How does a small helical protein grip a surface made of beta strands, where exposed backbone and small side chains lie among aromatic rings and acidic groups? It has to cover the nonpolar parts while leaving the polar ones with a partner or with access to water. That is the problem at this site on a DUF2690 domain-containing protein from Thermomonosporaceae.

Target sequence: MATATAAEAAAAPRSSAACTNAAGKYHGNVVGSHALVGYDSQGRPMEEGGTVKVWHSAACGTLWARVVKRAKYKDVARDTGISIDFYNTDLQRDDYLSSYAMTQGALETRAVPVGAHGSAQVGAAFLGDYEYTADQTVTF

Starting minibinder, 65 residues: MKIIRKLKEYYEKLPSKDKEKTKEIVKKIETGEFDFSKDSGKFIKLQIIVYKNLGKENFKKFINN

The predicted pose of the binder on its target:
Amino acid sequence: MATATAAEAAAAPRSSAACTNAAGKYHGNVVGSHALVGYDSQGRPMEEGGTVKVWHSAACGTLWARVVKRAKYKDVARDTGISIDFYNTDLQRDDYLSSYAMTQGALETRAVPVGAHGSAQVGAAFLGDYEYTADQTVTF
Amino acid sequence: MKIIRKLKEYYEKLPSKDKEKTKEIVKKIETGEFDFSKDSGKFIKLQIIVYKNLGKENFKKFINN
């Protein structure tokens, strides 16, 4: 199968100083923010468990996400996951990243190569008093 | 996508509590109604539950093969 890859500029390396801050975090601006909500058996929203935010760097062509859970989960490890469904500009095909950990407080993904413009679908969940979930499409 | 099929396959082996928690997303996958723009949170929840049942090493083997 032939692929046409001409003309696309390469994104900066994702580990370069231009693409990480001094603490080793990936650069970017927030392009999405959504509460993780627990639902009852009838599908009614019961409470928020945390927030997932999505960052994008046009300069690096990268996107990443981070879940921060409510304070009651700051010191208690819970199963936490983030998914990103995206067009991988390095591989020039649809791709999927999932990150999972039993972790306290927060979880973040690595950066994925999405390019300067596009969209991605980001999901998040963790297992606390409820099974909290969020999903969003981000455009950048 | 390979991961969607594999998670659906493992669903039948889940304990009853976990089956009940994930049956809605599995039904969407089975009927072709699954949509990442609307269902990605429930999908990653299914993945978490399967991961929890298999453990890290078995999940890696399961998904990668």

Every structure and outcome here comes from prediction, and none has been measured.

At the start, the binder lays its third helix across the target's strands, with further contacts from its first two helices and its loops. Each design is built from, and compared with, the best one so far, called the working design. Edited positions always belong to the binder.

What happens with F to A at position 36 and Q to M at position 47? The result is a large predicted loss. In the working design, loop residue F36 rests against target D85, Y96 and Q121, while Q47 in the third helix hydrogen-bonds to target Y96 and S98. Alanine removes the ring and methionine removes the amide, so either could be responsible. The edited binder cannot be placed reliably on the target.

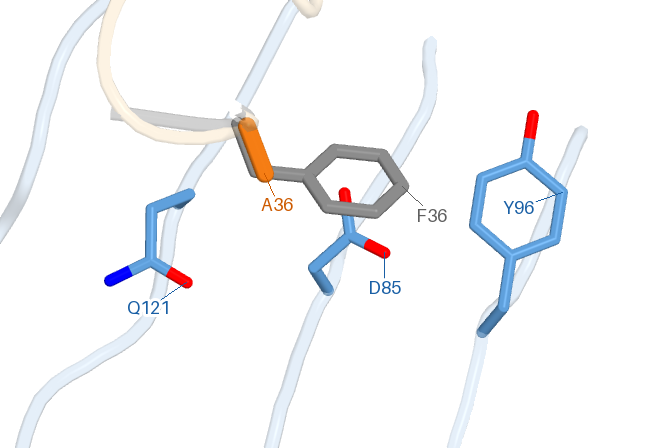
F to A at position 36 is shown by target D85, Y96 and Q121, with the old side chain gray, the new one orange and target residues blue. These views use one predicted model apiece and draw its polar contacts as dashes; the description keeps to bonds found in a majority of the models.

How does the binder fare with I to E at position 3 and Y to T at position 51? It is far inferior by the score. Binder I3, in the first helix, contacts target Y96, and Y51, in the third, contacts target Y100. No dependable arrangement emerges after the edits, plausibly because a charged glutamate and a short threonine cover aromatic rings poorly.

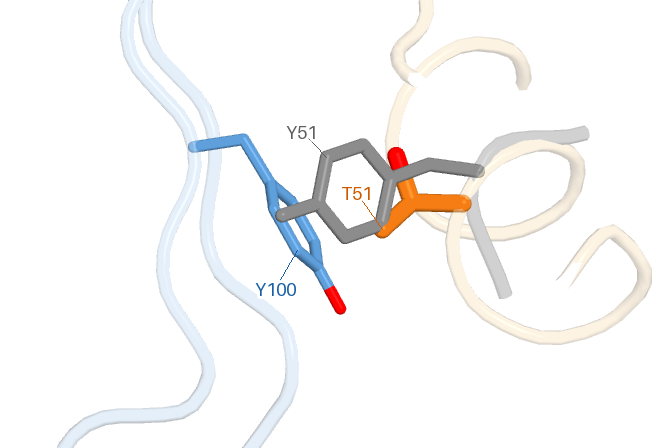
Y to T at position 51 is overlaid on the earlier pose beside target Y100.

What about S to F at position 40 with Y to V at position 51? The modelled interface deteriorates sharply, and the binder's position becomes uncertain. S40, in the third helix, hydrogen-bonds to the backbone of target V122 and G123. Phenylalanine has no hydroxyl and probably needs too much room there, while valine offers target Y100 less surface than tyrosine does.

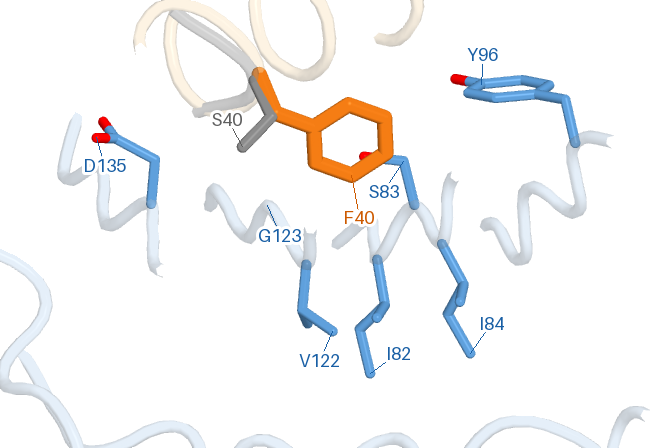
S to F at position 40 is laid onto the earlier pose near target S83, V122 and G123.

What follows from F to Y at position 36 and I to T at position 44? This pair is predicted to diminish binding greatly, leaving no trustworthy pose. I44, in the third helix, covers target G81, I82, S83, A124 and A125, and F36 lies against target D85, Y96 and Q121. Each edit brings a hydroxyl to a packed position, where it may lose water without finding a partner.

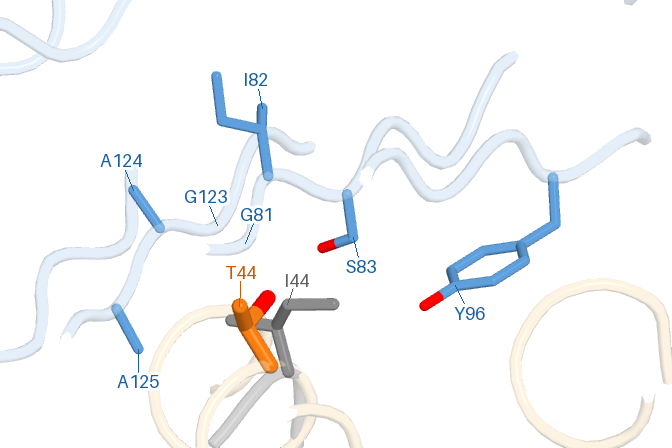
I to T at position 44 appears on the earlier pose over target G81, I82, S83, A124 and A125.

How do E to D at position 12 and I to M at position 44 compare? They give a predicted gain, and this becomes the working design. Position 12, in the first helix, has no lasting target contact with either residue. M44 covers the same target residues as isoleucine, while binder I48 loses its contact with target G81. Flexible, unbranched methionine may settle better onto this patch, though the contacts do not establish the cause.

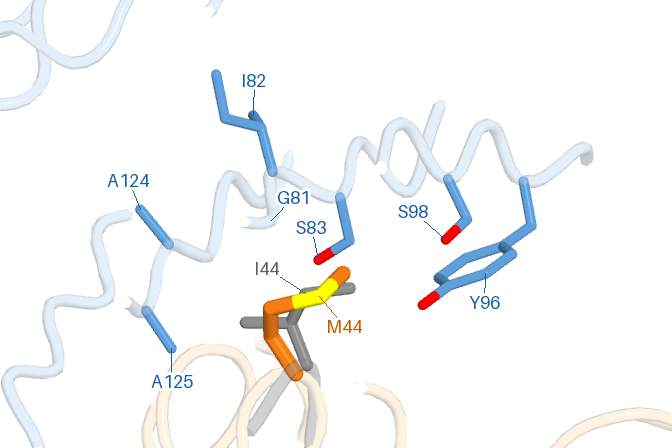
I to M at position 44 is shown against target G81, I82, S83, A124 and A125.

What comes of S to T at position 37 and K to I at position 52? A large predicted loss follows, with no settled placement. Loop residue S37 only grazes target Q121, D135 and T137, but K52 in the third helix forms a salt bridge with target D79. Isoleucine cannot pair with a carboxylate, making that edit the likelier cause.

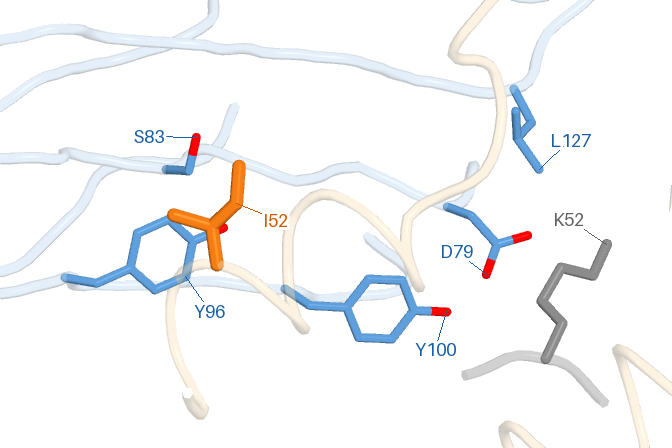
K to I at position 52 is superimposed on the earlier pose near target D79, Y100 and L127.

What is the effect of S to N at position 40 and I to W at position 48? The design is far inferior by the score, and its pose is unresolved. I48, in the third helix, fits among target D79, T80, Y100, A125 and L127, where tryptophan may be too bulky. Asparagine can form hydrogen bonds, but its extra length may spoil those that S40 makes to the target backbone.

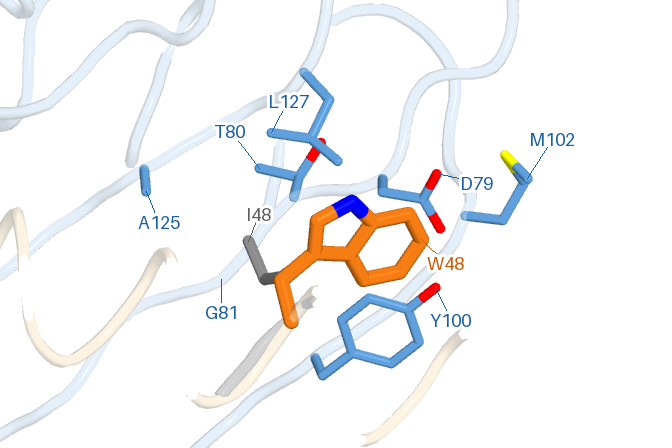
I to W at position 48 is set on the earlier pose among target D79, T80, Y100, A125 and L127.

And S to W at position 40 with G to E at position 41? The modelled interface deteriorates severely, to the point that no new contacts can be trusted. G41, in the third helix, skims target G123 to A125 and T133 to D135. Glutamate would add bulk and negative charge near that aspartate, while tryptophan gives up the small hydroxyl of S40. Both probably hinder the helix's close approach.

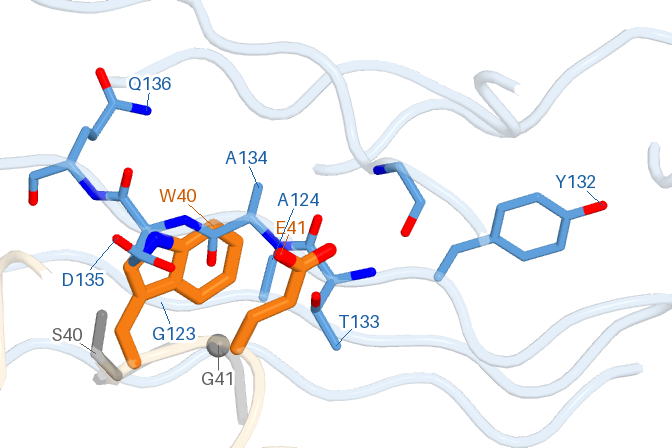
S to W at position 40 and G to E at position 41 are overlaid on the earlier pose near target G123, A124, T133 and D135.

How does the design respond to K to H at position 21 and K to N at position 52? Predicted binding diminishes steeply, and the binder finds no clear position. K21, in the second helix, forms a salt bridge with target E131, as K52 does with target D79. Asparagine is neutral and histidine mostly so, which suggests that both acids lose a favorable partner.

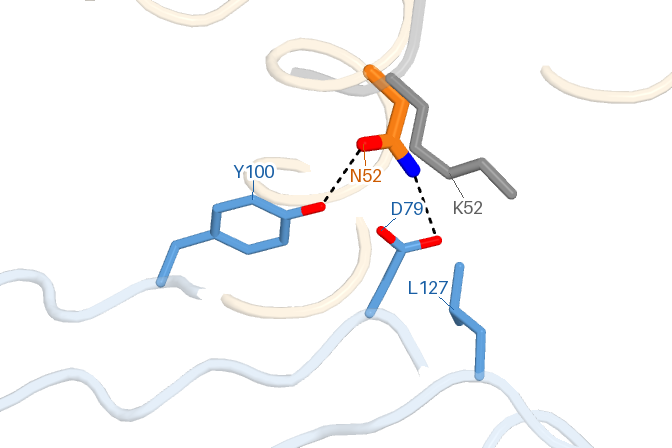
K to N at position 52 is shown with target D79, Y100 and L127.

What do S to L at position 37 and G to S at position 41 produce? They bring a large predicted loss and an uncertain pose. Both original residues touch the target only lightly, around its D135. Light contact need not mean spare room, however: glycine may suit position 41 because it has no side chain, although leucine in the loop could also interfere.

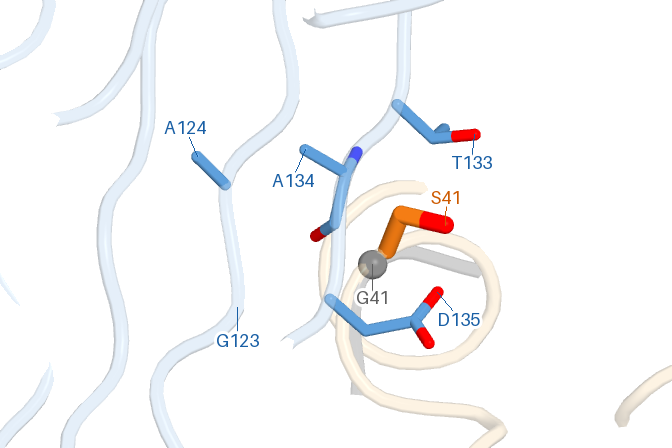
G to S at position 41 is placed on the earlier pose beside target G123, A124, T133, A134 and D135.

Where do I to A at position 3 and F to L at position 43 lead? This design is inferior by the score. Beforehand, I3 and the third helix's F43 both lean on target Y96. Afterwards A3 has no stable contact and L43 only brushes that tyrosine. Binder F36 also loses target Y96, and S40 loses its bonds to the target backbone, suggesting that shrinking both side chains shifts how the binder sits.

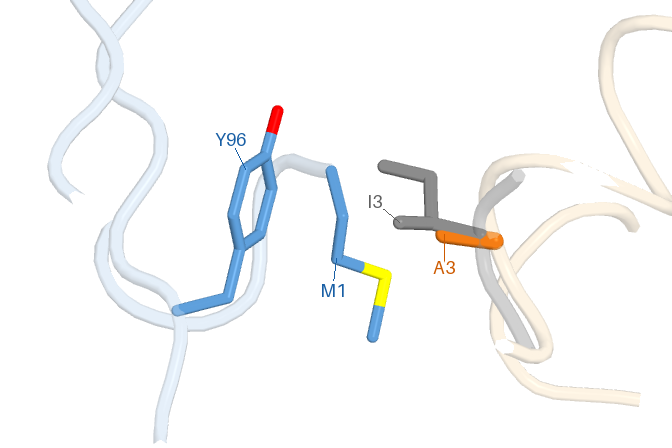
I to A at position 3 is shown with the target's M1 and Y96.

What if the edits are F to N at position 36 and G to A at position 41? The modelled interface deteriorates greatly, with no reliable pose remaining. Asparagine lacks the broad ring that F36 presents to target D85, Y96 and Q121. At position 41, even a methyl group may crowd the target's strands, but the two effects cannot be separated.

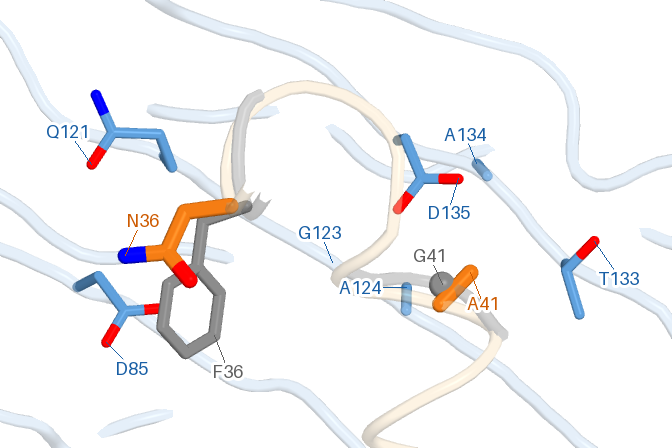
F to N at position 36 and G to A at position 41 appear with target D85, Q121, G123 and D135.

How do F to L at position 43 and K to E at position 60 turn out? Together they are predicted to boost binding, and both enter the working design. Firm contact between position 43 and target Y96 becomes a light touch, and position 60, in the fourth helix, has no persistent contact before or after, so the contacts do not explain the gain. Leucine's success here hints that the earlier loss with L43 depends on removing I3, although E60 could be compensating.

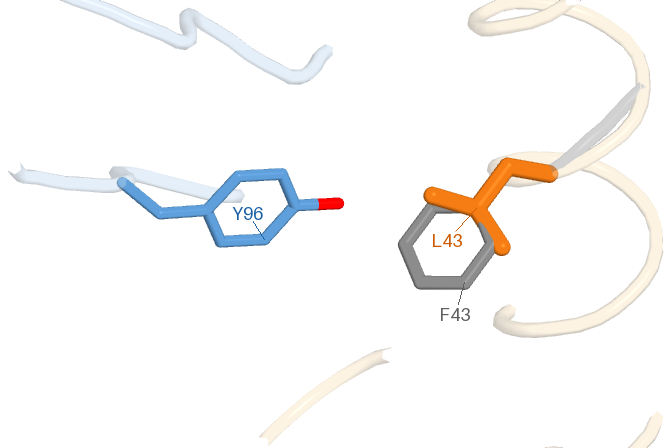
F to L at position 43 is shown beside target Y96.

What results from L to F at position 46 and K to E at position 56? The design is superior by the score and becomes the working design. Neither position, in the third and fourth helices respectively, holds a target contact before or after. Changes in the binder's own packing or charge might help, but that is conjecture.

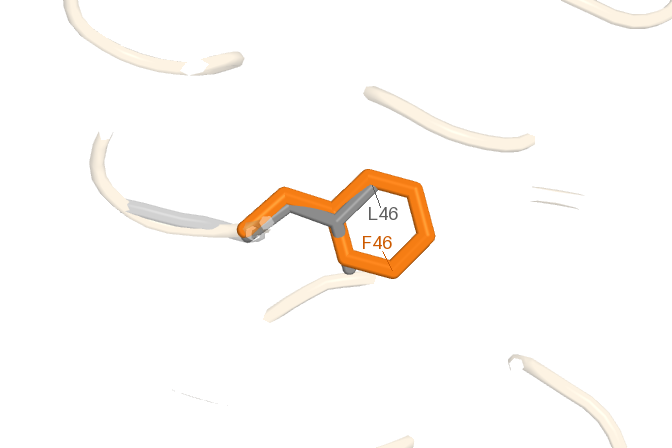
L to F at position 46 is shown with no target residue near enough to draw.

What about F to M at position 36 and Q to K at position 47? The outcome is a predicted loss. M36 still meets target D85 and Q121, and K47 still hydrogen-bonds to target S98, but both let go of target Y96. The original ring and amide seem better suited to engaging that tyrosine.

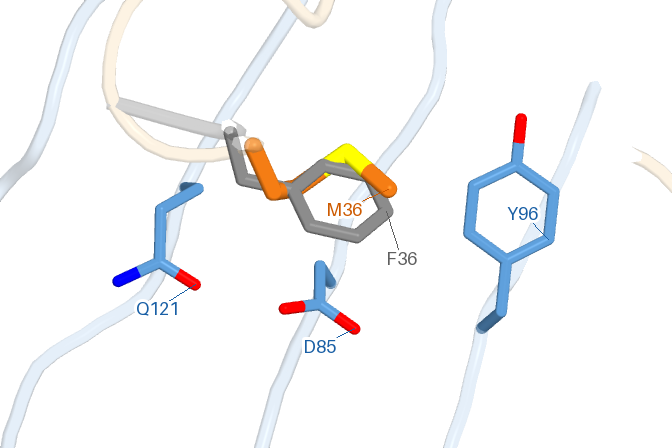
F to M at position 36 is shown among target D85, Y96 and Q121.

How does the binder fare with M to Y at position 44 and I to R at position 48? The edits are predicted to diminish binding drastically, and its placement is doubtful. M44 and I48 cover adjoining patches that share target A125. A rigid tyrosine may not fit there, and arginine, despite target D79 nearby, would bring charge toward the target's nonpolar A125 and L127.

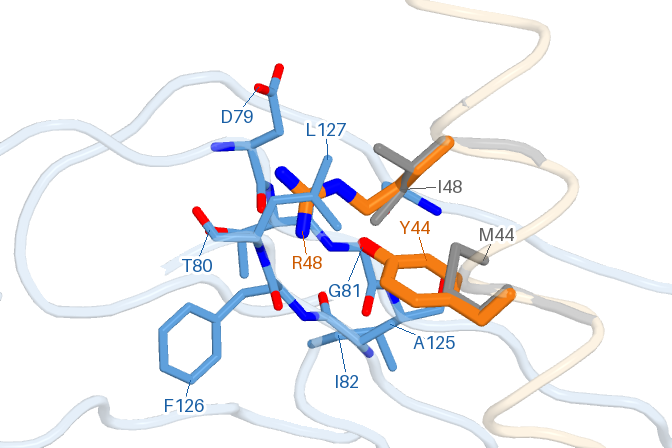
M to Y at position 44 and I to R at position 48 are laid onto the earlier pose near target D79, G81, A125 and L127.

What happens with K to L at position 38 and D to E at position 39? The modelled interface deteriorates. These positions, where a loop enters the third helix, make only glancing contact with target D135 before and after, so the contacts offer no clear reason. Losing a positive charge near that acid is one possibility.

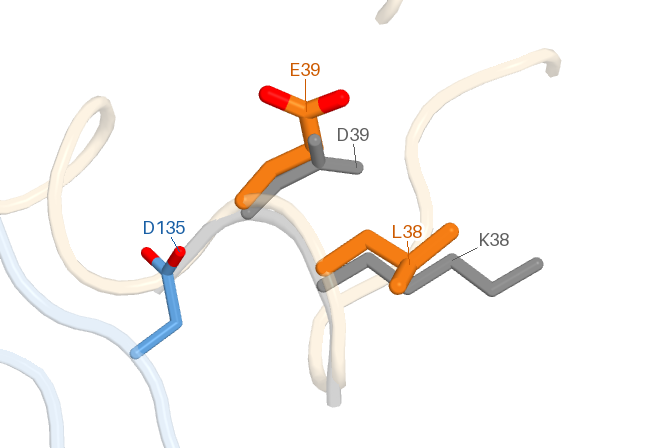
K to L at position 38 and D to E at position 39 are shown near target D135.

What follows from L to F at position 43 and K to Y at position 52? There is a large predicted loss. F43 regains its packing against target Y96, but Y52 scarcely reaches target D79 and the salt bridge is gone. The lost charge pair is the likelier cause, consistent with the isoleucine and asparagine designs at position 52, though undoing L43 may contribute.

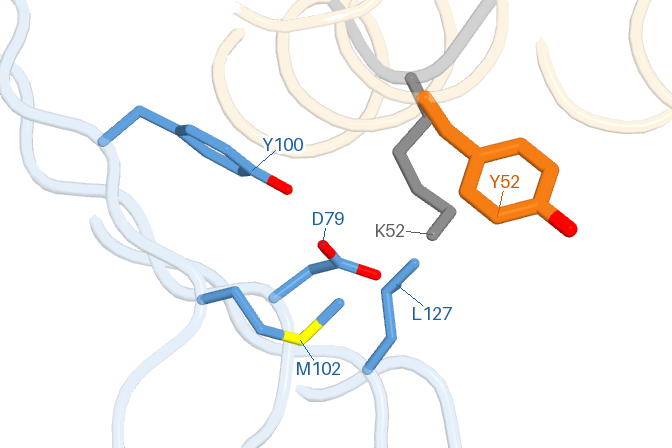
K to Y at position 52 is shown with target D79, Y100, M102 and L127.

The best design overall carries E to D at position 12, F to L at position 43, I to M at position 44, L to F at position 46, and K to E at positions 56 and 60. It is far superior to the start by the score, and its interface is predicted with confidence.

Final sequence: MKIIRKLKEYYDKLPSKDKEKTKEIVKKIETGEFDFSKDSGKLMKFQIIVYKNLGEENFEKFINN

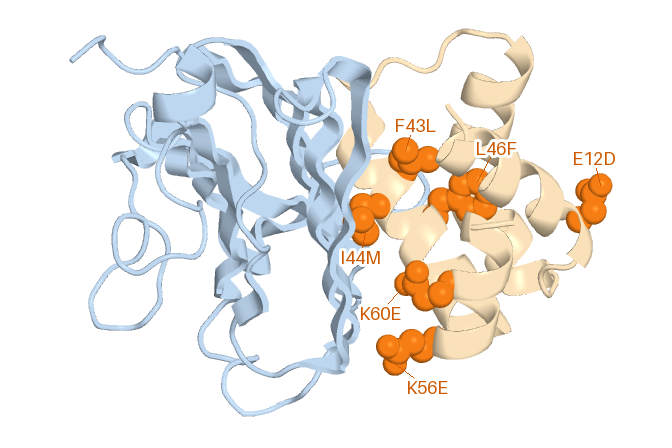
The whole final complex shows the target in pale blue and the binder in pale orange, with side chains that differ from the start as orange spheres.

The predictions favor a binder whose third helix lies close against the strands, although paired edits make each single preference an inference. Small residues suit the closest approach: S40 bonds to the backbone of target V122 and G123, and in the final model the backbone of G41 bonds to target D135. Beside them, nonpolar, non-aromatic M44 and I48 cover the target surface around G81, A125 and L127.

The target's tyrosines and acids call for matching partners. Binder M1, I3 and F36 pack around target Y96, the amide of Q47 bonds to target Y96 and S98, and the ring of Y51 meets target Y100. Positively charged K21 and K45 pair with target E131, and K52 with target D79. The predictions argue against enlarging positions 40 and 41, putting polar or bulky aromatic side chains at 44 and 48, trading away I3, F36, Q47 or Y51, and neutralizing the salt-bridging lysines, particularly K52.